# Shaping a minibinder for an aminoglycoside acetyltransferase

The target is an aminoglycoside N(3)-acetyltransferase from Chloroflexota. Its site is a broad surface of helices and loops, with a few strand residues, that mixes charged and hydrophobic patches.

Target sequence: MTVALKDIRQAIALLELSGMPVCIHSSLRSFGLVERGAETIVEGFLAEGCTVLVPTFSDAAFAIAPPDLPQMRPARNGIHYERLTERFYMGGNQTYTTDSREINLTMGLIPQYIVEHPQRIRGNHPLNSFAALGPLARTLIEGQDALDVYAPLHTLTLMHGSVVLMGVGLERMTFLHYAEQVAGRELFRRWAHGPDHRPMLVTVGSCSEGFGRLAPILSPSRQKLMVGQSSWQVFAAGEALQAASQAIQEQPDITHCADPECIRCNDAIKGGPLLVV

Starting minibinder, 93 residues: MKTPEEKYREARQIVKDYLHDNGISIYHTDDFAPLIAEAIKEQGEFLASQFGSEEEQELILEATEELLENYKDFVEFTDRGGDPREFRPRRRR

The predicted pose of the binder on its target:
Amino acid sequence: MTVALKDIRQAIALLELSGMPVCIHSSLRSFGLVERGAETIVEGFLAEGCTVLVPTFSDAAFAIAPPDLPQMRPARNGIHYERLTERFYMGGNQTYTTDSREINLTMGLIPQYIVEHPQRIRGNHPLNSFAALGPLARTLIEGQDALDVYAPLHTLTLMHGSVVLMGVGLERMTFLHYAEQVAGRELFRRWAHGPDHRPMLVTVGSCSEGFGRLAPILSPSRQKLMVGQSSWQVFAAGEALQAASQAIQEQPDITHCADPECIRCNDAIKGGPLLVV
Amino acid sequence: MKTPEEKYREARQIVKDYLHDNGISIYHTDDFAPLIAEAIKEQGEFLASQFGSEEEQELILEATEELLENYKDFVEFTDRGGDPREFRPRRRR
Repeated sequence: MTVALKDIRQAIALLELSGMPVCIHSSLRSFGLVERGAETIVEGFLAEGCTVLVPTFSDAAFAIAPPDLPQMRPARNGIHYERLTERFYMGGNQTYTTDSREINLTMGLIPQYIVEHPQRIRGNHPLNSFAALGPLARTLIEGQDALDVYAPLHTLTLMHGSVVLMGVGLERMTFLHYAEQVAGRELFRRWAHGPDHRPMLVTVGSCSEGFGRLAPILSPSRQKLMVGQSSWQVFAAGEALQAASQAIQEQPDITHCADPECIRCNDAIKGGPLLVV
Repeated sequence: MKTPEEKYREARQIVKDYLHDNGISIYHTDDFAPLIAEAIKEQGEFLASQFGSEEEQELILEATEELLENYKDFVEFTDRGGDPREFRPRRRR
């Protein structure tokens, strides 16, 4: 079965998402064959009056090494930063703007389509921007900046939006990093060039590889639907936030990935990175 | 005193963190798979070249090869219709 625009519109109506802001994480390949690829998925949401929000991370192009000041190191045990210097970062000569088109390949085809769309709004975060299309795009994006990376997800929640996973699991659900923040965890620190071309601190999330452990917490309230061969999971933002942040507060190690030596997970469950004073 | 296995696990974590810090979240997507596989190889080789010890370079290269092979297995698994959420990478050590 080839997925067409009508199939996407029908799915949105069945899930009662019409007119809503939605944050999407997807594998385009998960659908099988899709007429016009990413365009059909995105235009289906727009045709139903939705606003589409996606992460458009770009640290491959814009990340730089921490400034050479020991107290600025980002992690409680910055072991890998002892071995990584400015020369290990392949980017670093570019300054991000909201008109930039660079995006990490691992964001996938749908976020790539959106970044290249002439009508999109992209957030003012050099490494972990979001981008949006639709009637609420500017509203969702405008609060994002270098130190408030998840402002679009906060706004999504206030507007009673949803998160849609299309053939991917919870480890790709960036919203859960926002839940970590609401649960009281400090964000991690990275660096990029600011508008004045000097190093600028930005905030980013931790490791997400353990987020699958939140499945029992989130599954009671999720909606499910098959669209072509793609398994969609839909989470109302407010319910997901309440359930996930409470679970993280009550059982901090629930987010830990399978690697007991993961530096980011070990720091995150202790409340975030340790700042050297 | 670190065992050979502990040294390898540390090298694997260094490569994973380096790739993530440079925009590669392995198993995030199978879109652009040939380019992602090339980037894993290129970034791992660059990372290895930054170490002065032949032992450390070899550990970094070996860990890179493990991650690259797992990414290629992931892509093949999803190409055959496998659910990405069910993929289980292998460990060399």

All structures and binding effects here are computed, and confirming them would take experiments. Each mutant is made from, and compared with, the best design so far, called the parent.

## 1. G23L and D30P

In a binder loop, the backbone of G23 hydrogen-bonds to target T106, while D30 bonds to target S27 and rests against R29. What do G23L and D30P do?

Result: Predicted binding is greatly reduced, and no reliable pose emerges. Losing glycine and adding proline both restrict a backbone, so either change may distort the loop.

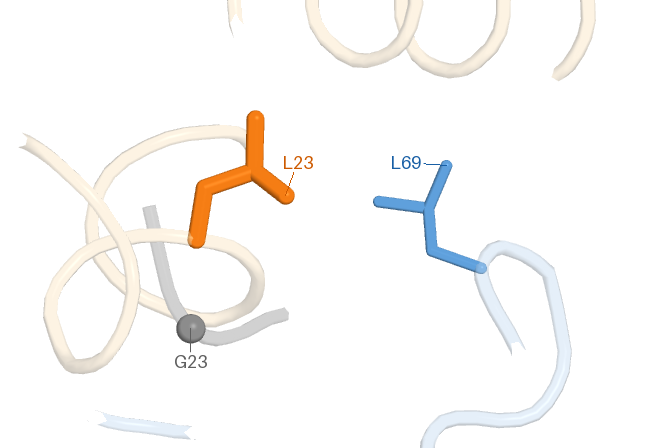
G23L near target L69, with the old binder laid onto the new pose, the old side chain gray, the new one orange and the target blue. The close-ups each come from a single predicted structure, whose polar contacts are dashed; some don't hold up in repeat predictions, and the text doesn't count them.

## 2. D17A and G23R

Binder D17, in helix 1, only grazes target H80 and R264. What if D17A is paired with G23R, at the glycine bonded to target T106?

Result: The pair is predicted to be very harmful, leaving the binder's placement uncertain. Suspicion falls on replacing the glycine, though that change is not tested alone.

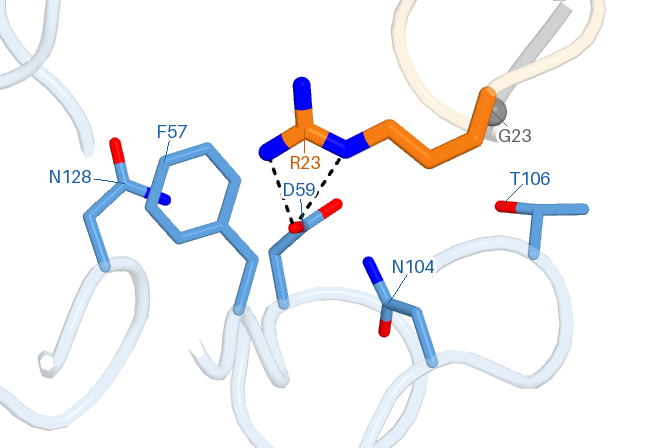
G23R with target F57, D59, N104 and T106, the old binder overlaid on the new pose.

## 3. R9Y

Binder R9, in helix 1, forms a salt bridge with target E261. How does R9Y fare?

Result: Predicted binding is essentially unchanged, and the parent stays. The tyrosine lies against target E261 and hydrogen-bonds to its backbone and to D259, which may offset the lost charge pair.

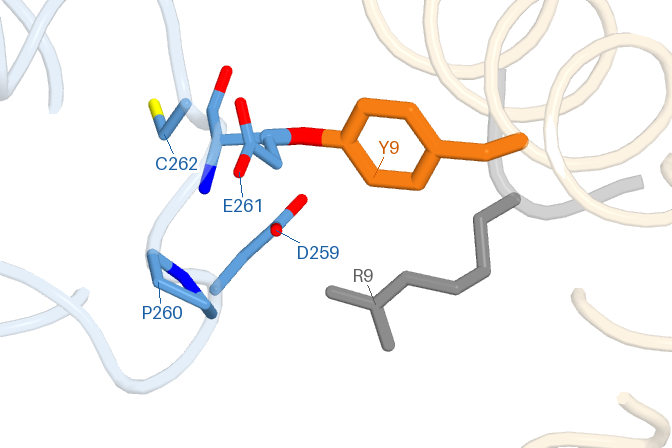
R9Y beside target D259, P260, E261 and C262.

## 4. H20N, G23Y and Q50F

Binder H20, in helix 1, hydrogen-bonds to target R264, and G23 to target T106. In helix 2, Q50 bonds to target R87 and touches F88. What follows from H20N, G23Y and Q50F?

Result: Predicted binding is sharply reduced, with no dependable pose. Any of the changes could contribute, but a bulky residue again replaces G23, suggesting that the loop needs glycine's small size or flexibility.

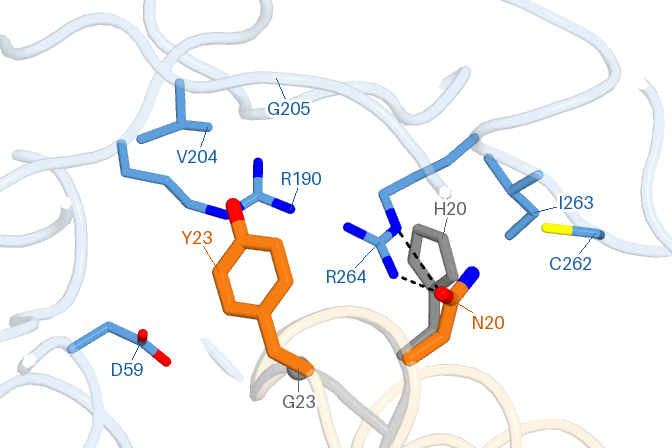
G23Y and H20N with target D59, R190 and R264, the old binder overlaid on the new pose.

## 5. R9Q and L35S

Binder R9 pairs with target E261, and L35, in helix 2, brushes target L105. What is the effect of R9Q with L35S?

Result: The mutant is predicted to be harmful, and its pose is uncertain. Glutamine may replace the salt bridge less well than tyrosine does, or serine may weaken the helix.

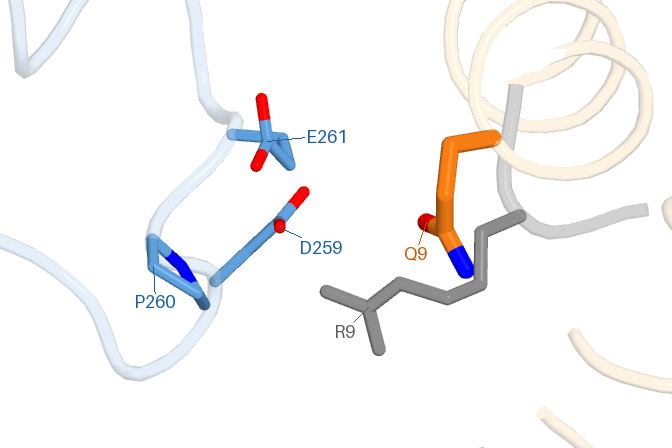
R9Q beside target D259, P260 and E261.

## 6. H28Y, T29L and I36H

Binder loop residues H28 and T29 touch target T106, as does I36 in helix 2. H28 also meets target R172, and I36 target L105. How do H28Y, T29L and I36H play out?

Result: Together they are predicted to be very harmful, and the binder cannot be placed reliably. Altering three neighbors of target T106 plausibly spoils a close fit.

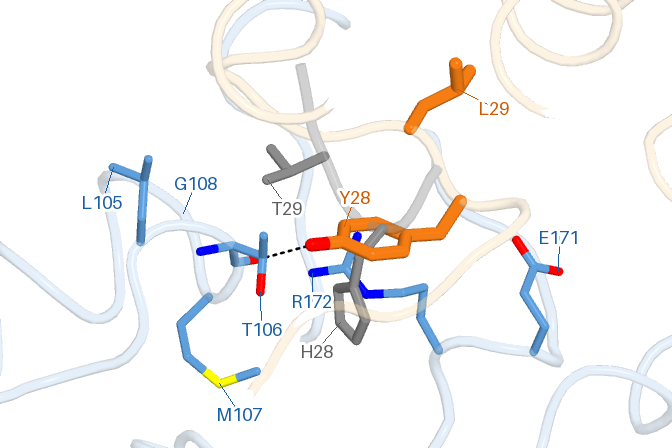
H28Y and T29L with target L105, T106, E171 and R172.

## 7. D21L and F32N

Binder D21, in helix 1, makes a salt bridge and a backbone hydrogen bond to target R190. Loop residue F32 covers target L105, G108 and L109. What happens with D21L and F32N?

Result: Predicted binding is improved, and this mutant becomes the parent. L21 keeps the backbone bond and meets target Y89, while N32 hydrogen-bonds to target Q112 and the L105 backbone. Leucine against an aromatic ring is a plausible gain, but the two changes cannot be separated.

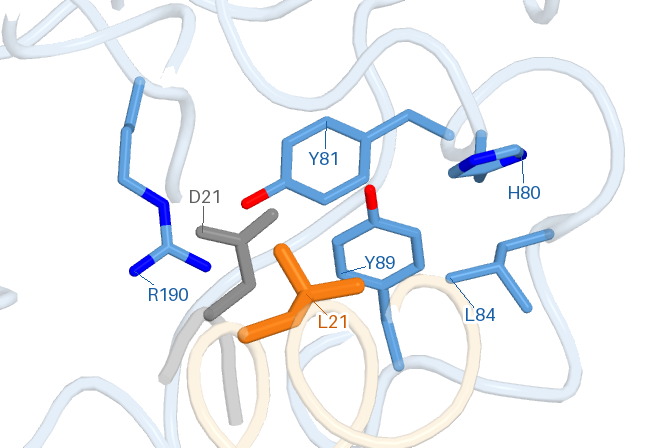
D21L among target H80, Y81, L84, Y89 and R190.

## 8. I24L, H28A and D30V

In the binder loop, I24 touches target T106, H28 contacts target R172, and D30 meets target S27 and R29. Where do I24L, H28A and D30V lead?

Result: The changes are predicted to be harmless but bring no gain, so the parent stays. L24 largely loses target T106, A28 touches target T106 and R172, and V30 rests on target R29, bonding to it through the binder backbone. None of the original side chains seems essential.

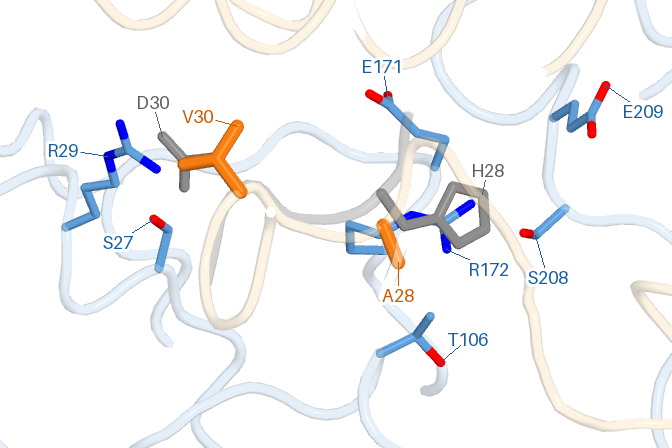
H28A and D30V with target S27, R29, T106 and R172.

## 9. H20Q and D31T

Binder H20 hydrogen-bonds to target R264, and loop residue D31 to the backbones of target L28, R29 and L109. What do H20Q and D31T bring?

Result: Predicted binding is greatly reduced, without a trustworthy pose. A carboxylate suits a cluster of backbone NH groups, and threonine probably cannot satisfy them all, though H20Q may also matter.

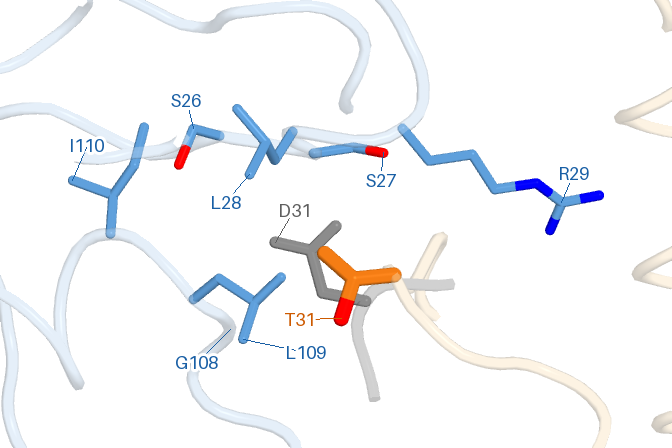
D31T among target S27, L28, R29, G108 and L109.

## 10. I36F

Binder I36 sits against target L105 and T106. How does the aromatic ring of I36F compare?

Result: This single change is predicted to be very harmful, and no clear pose remains. Both residues are hydrophobic, so size or shape is the likely problem.

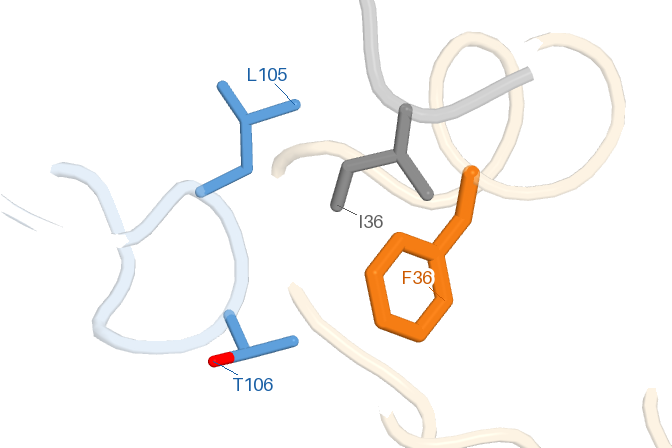
I36F beside target L105 and T106.

## 11. N32F, L35Q and F51Q

Binder N32 bonds to target Q112 and the L105 backbone, L35 now leans on target L105, and loop residue F51 on target R83. What comes of N32F, L35Q and F51Q?

Result: The combination is predicted to be helpful and is carried forward. F32 covers target L105, G108, L109 and Q112, Q35 only skims target L105, and Q51 hydrogen-bonds to target R83. Renewed hydrophobic contact or the new bond could explain the gain. Phenylalanine's return also hints that D21L drives the improvement in mutant 7.

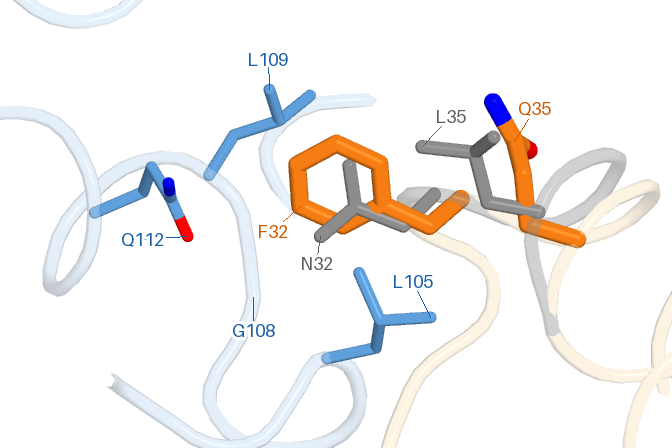
N32F and L35Q with target L105, G108, L109 and Q112.

## 12. H20R and D31N

Binder H20 lies against target R264, and D31 bonds to the backbones of target L28, R29 and L109. What about H20R with D31N?

Result: Predicted binding is strongly reduced. R20 gains a salt bridge to target E209 but approaches the positive target R264, and N31 merely touches target L109. Charge repulsion and the lost backbone bonds may both contribute.

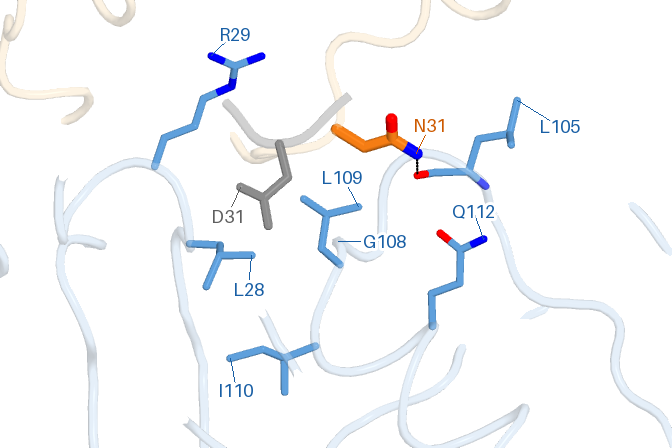
D31N among target L28, R29, G108 and L109.

## 13. Y18I, H28Y and T29Y

Binder Y18, in helix 1, rests on target L84 and F88. H28 now hydrogen-bonds with target E171, R172 and S208, and T29 touches target T106. How do Y18I, H28Y and T29Y fare?

Result: The set is predicted to be very harmful. I18 keeps both partners, Y28 loses the bonds to target E171 and S208, and Y29 adds target M107 and R172. Nearby, binder I24 and D31 each lose a contact, so two tyrosines may be displacing the loop.

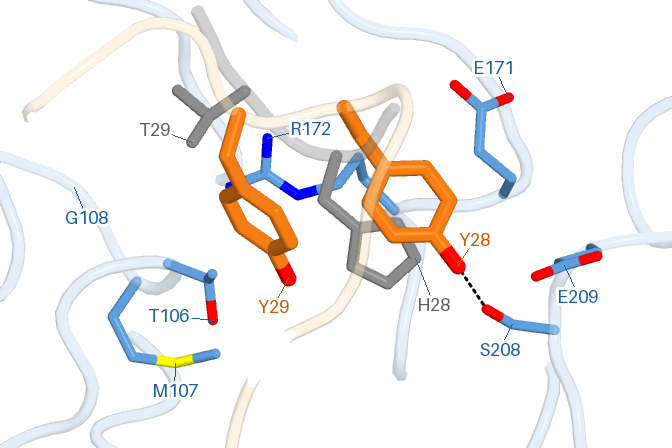
H28Y and T29Y with target T106, M107, E171, R172 and S208.

## 14. S25L

Binder S25, in the loop, makes only glancing contact with target T106. What does S25L do?

Result: Predicted binding is greatly reduced. Leucine also scarcely reaches the target, while binder Q13 loses target C262 and H28 its bond to target S208. These contacts do not explain so large an effect.

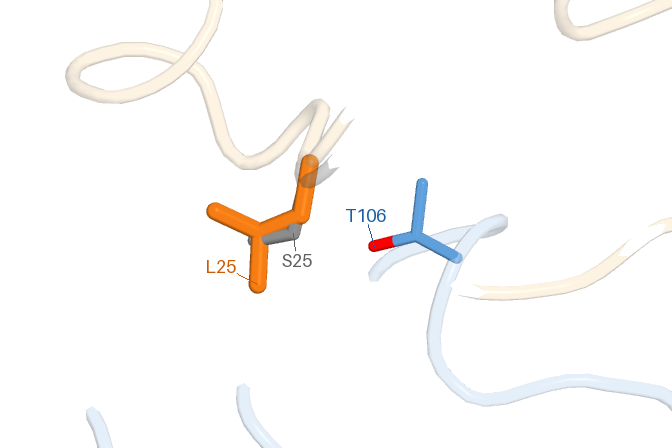
S25L beside target T106.

## 15. T29R and D31L

Binder T29 touches target T106, and D31 nestles against the backbones of target L28, R29 and L109. What follows from T29R and D31L?

Result: The pair is predicted to be very harmful, with no reliable pose. Leucine's side chain cannot hydrogen-bond as aspartate does, and arginine may crowd the loop.

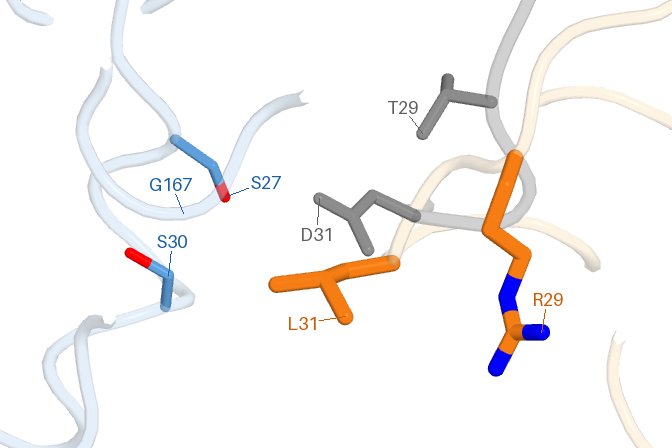
D31L and T29R with target S27, S30 and G167, the old binder overlaid on the new pose.

## 16. R85D

Binder R85, in a loop near the C-terminus, touches target G169 and lies close to R222. What is the effect of R85D?

Result: Predicted binding is greatly improved, giving a new parent. D85 sits against target G169 and L170 and hydrogen-bonds to target Q233 and the L170 backbone. Elsewhere, binder R9 regains its salt bridge to target E261. The gain probably combines new bonds with relief from repulsion by target R222.

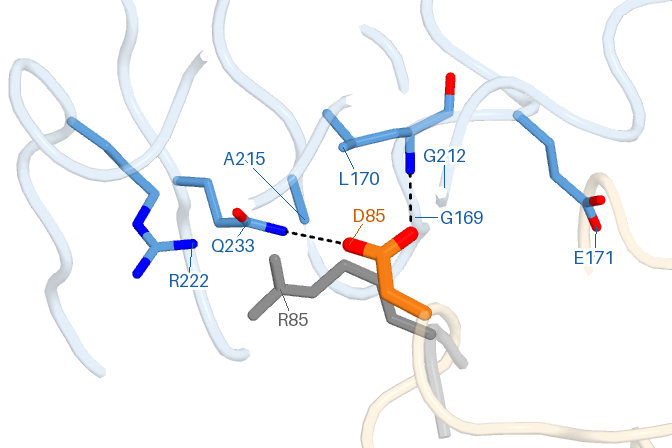
R85D among target G169, L170, R222 and Q233.

## 17. D31A and D85E

Binder D31 bonds to the backbones of target L28, R29 and L109, and D85 to target Q233 and the L170 backbone. What happens with D31A and D85E?

Result: Predicted binding is reduced, and the parent stays. A31 only touches target L109. E85 keeps the backbone bond but loses target Q233 and nears the negative E171. Alanine's lack of polarity and glutamate's extra length may each carry a cost.

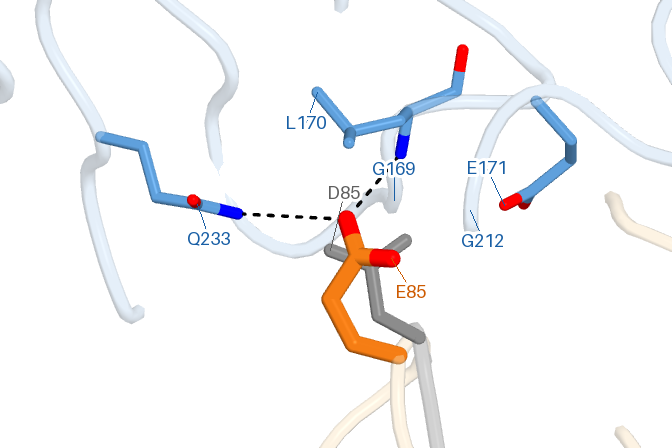
D85E among target G169, L170, E171 and Q233.

## The best design

Mutant 16 is the best overall, with predicted binding greatly improved over the start. It carries D21L, L35Q, F51Q and R85D.

Final sequence: MKTPEEKYREARQIVKDYLHLNGISIYHTDDFAPQIAEAIKEQGEFLASQQGSEEEQELILEATEELLENYKDFVEFTDRGGDPDEFRPRRRR

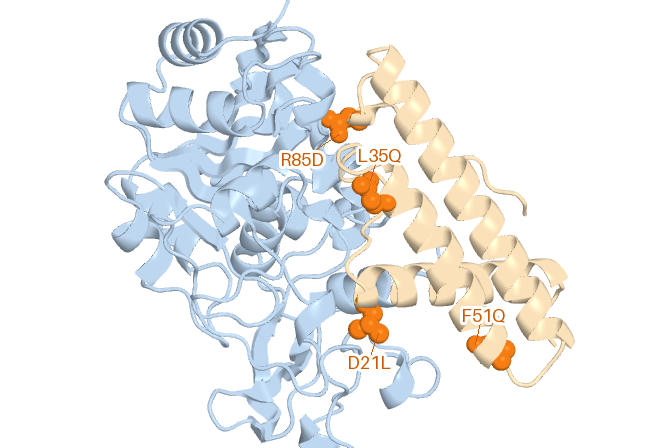
The final complex, with the target pale blue, the binder pale orange and side chains that differ from the start as orange spheres.

## What this target wants

The predictions favor aspartate at binder positions 31 and 85, where a short acidic side chain can bond to target backbone. The evidence is cleanest at 85, which is changed alone. Every mutant lacking D31 has reduced predicted binding, but each carries a second change.

Hydrophobic contact in the favored design comes from binder Y18 and L21 around target F88, and from binder F32 and I36 around target L105. Binder H20 and Q51 hydrogen-bond to target arginines, while binder R9 and K16 meet acidic target residues. Position 9 also accepts tyrosine, and the loop tolerates I24L, H28A and D30V together.

The predictions argue against positive charge at binder position 85, phenylalanine at 36 and leucine at 25. Less directly, they discourage replacing H20 or putting bulky side chains at 23, 28 and 29, where the loop appears to need a compact fit around target T106.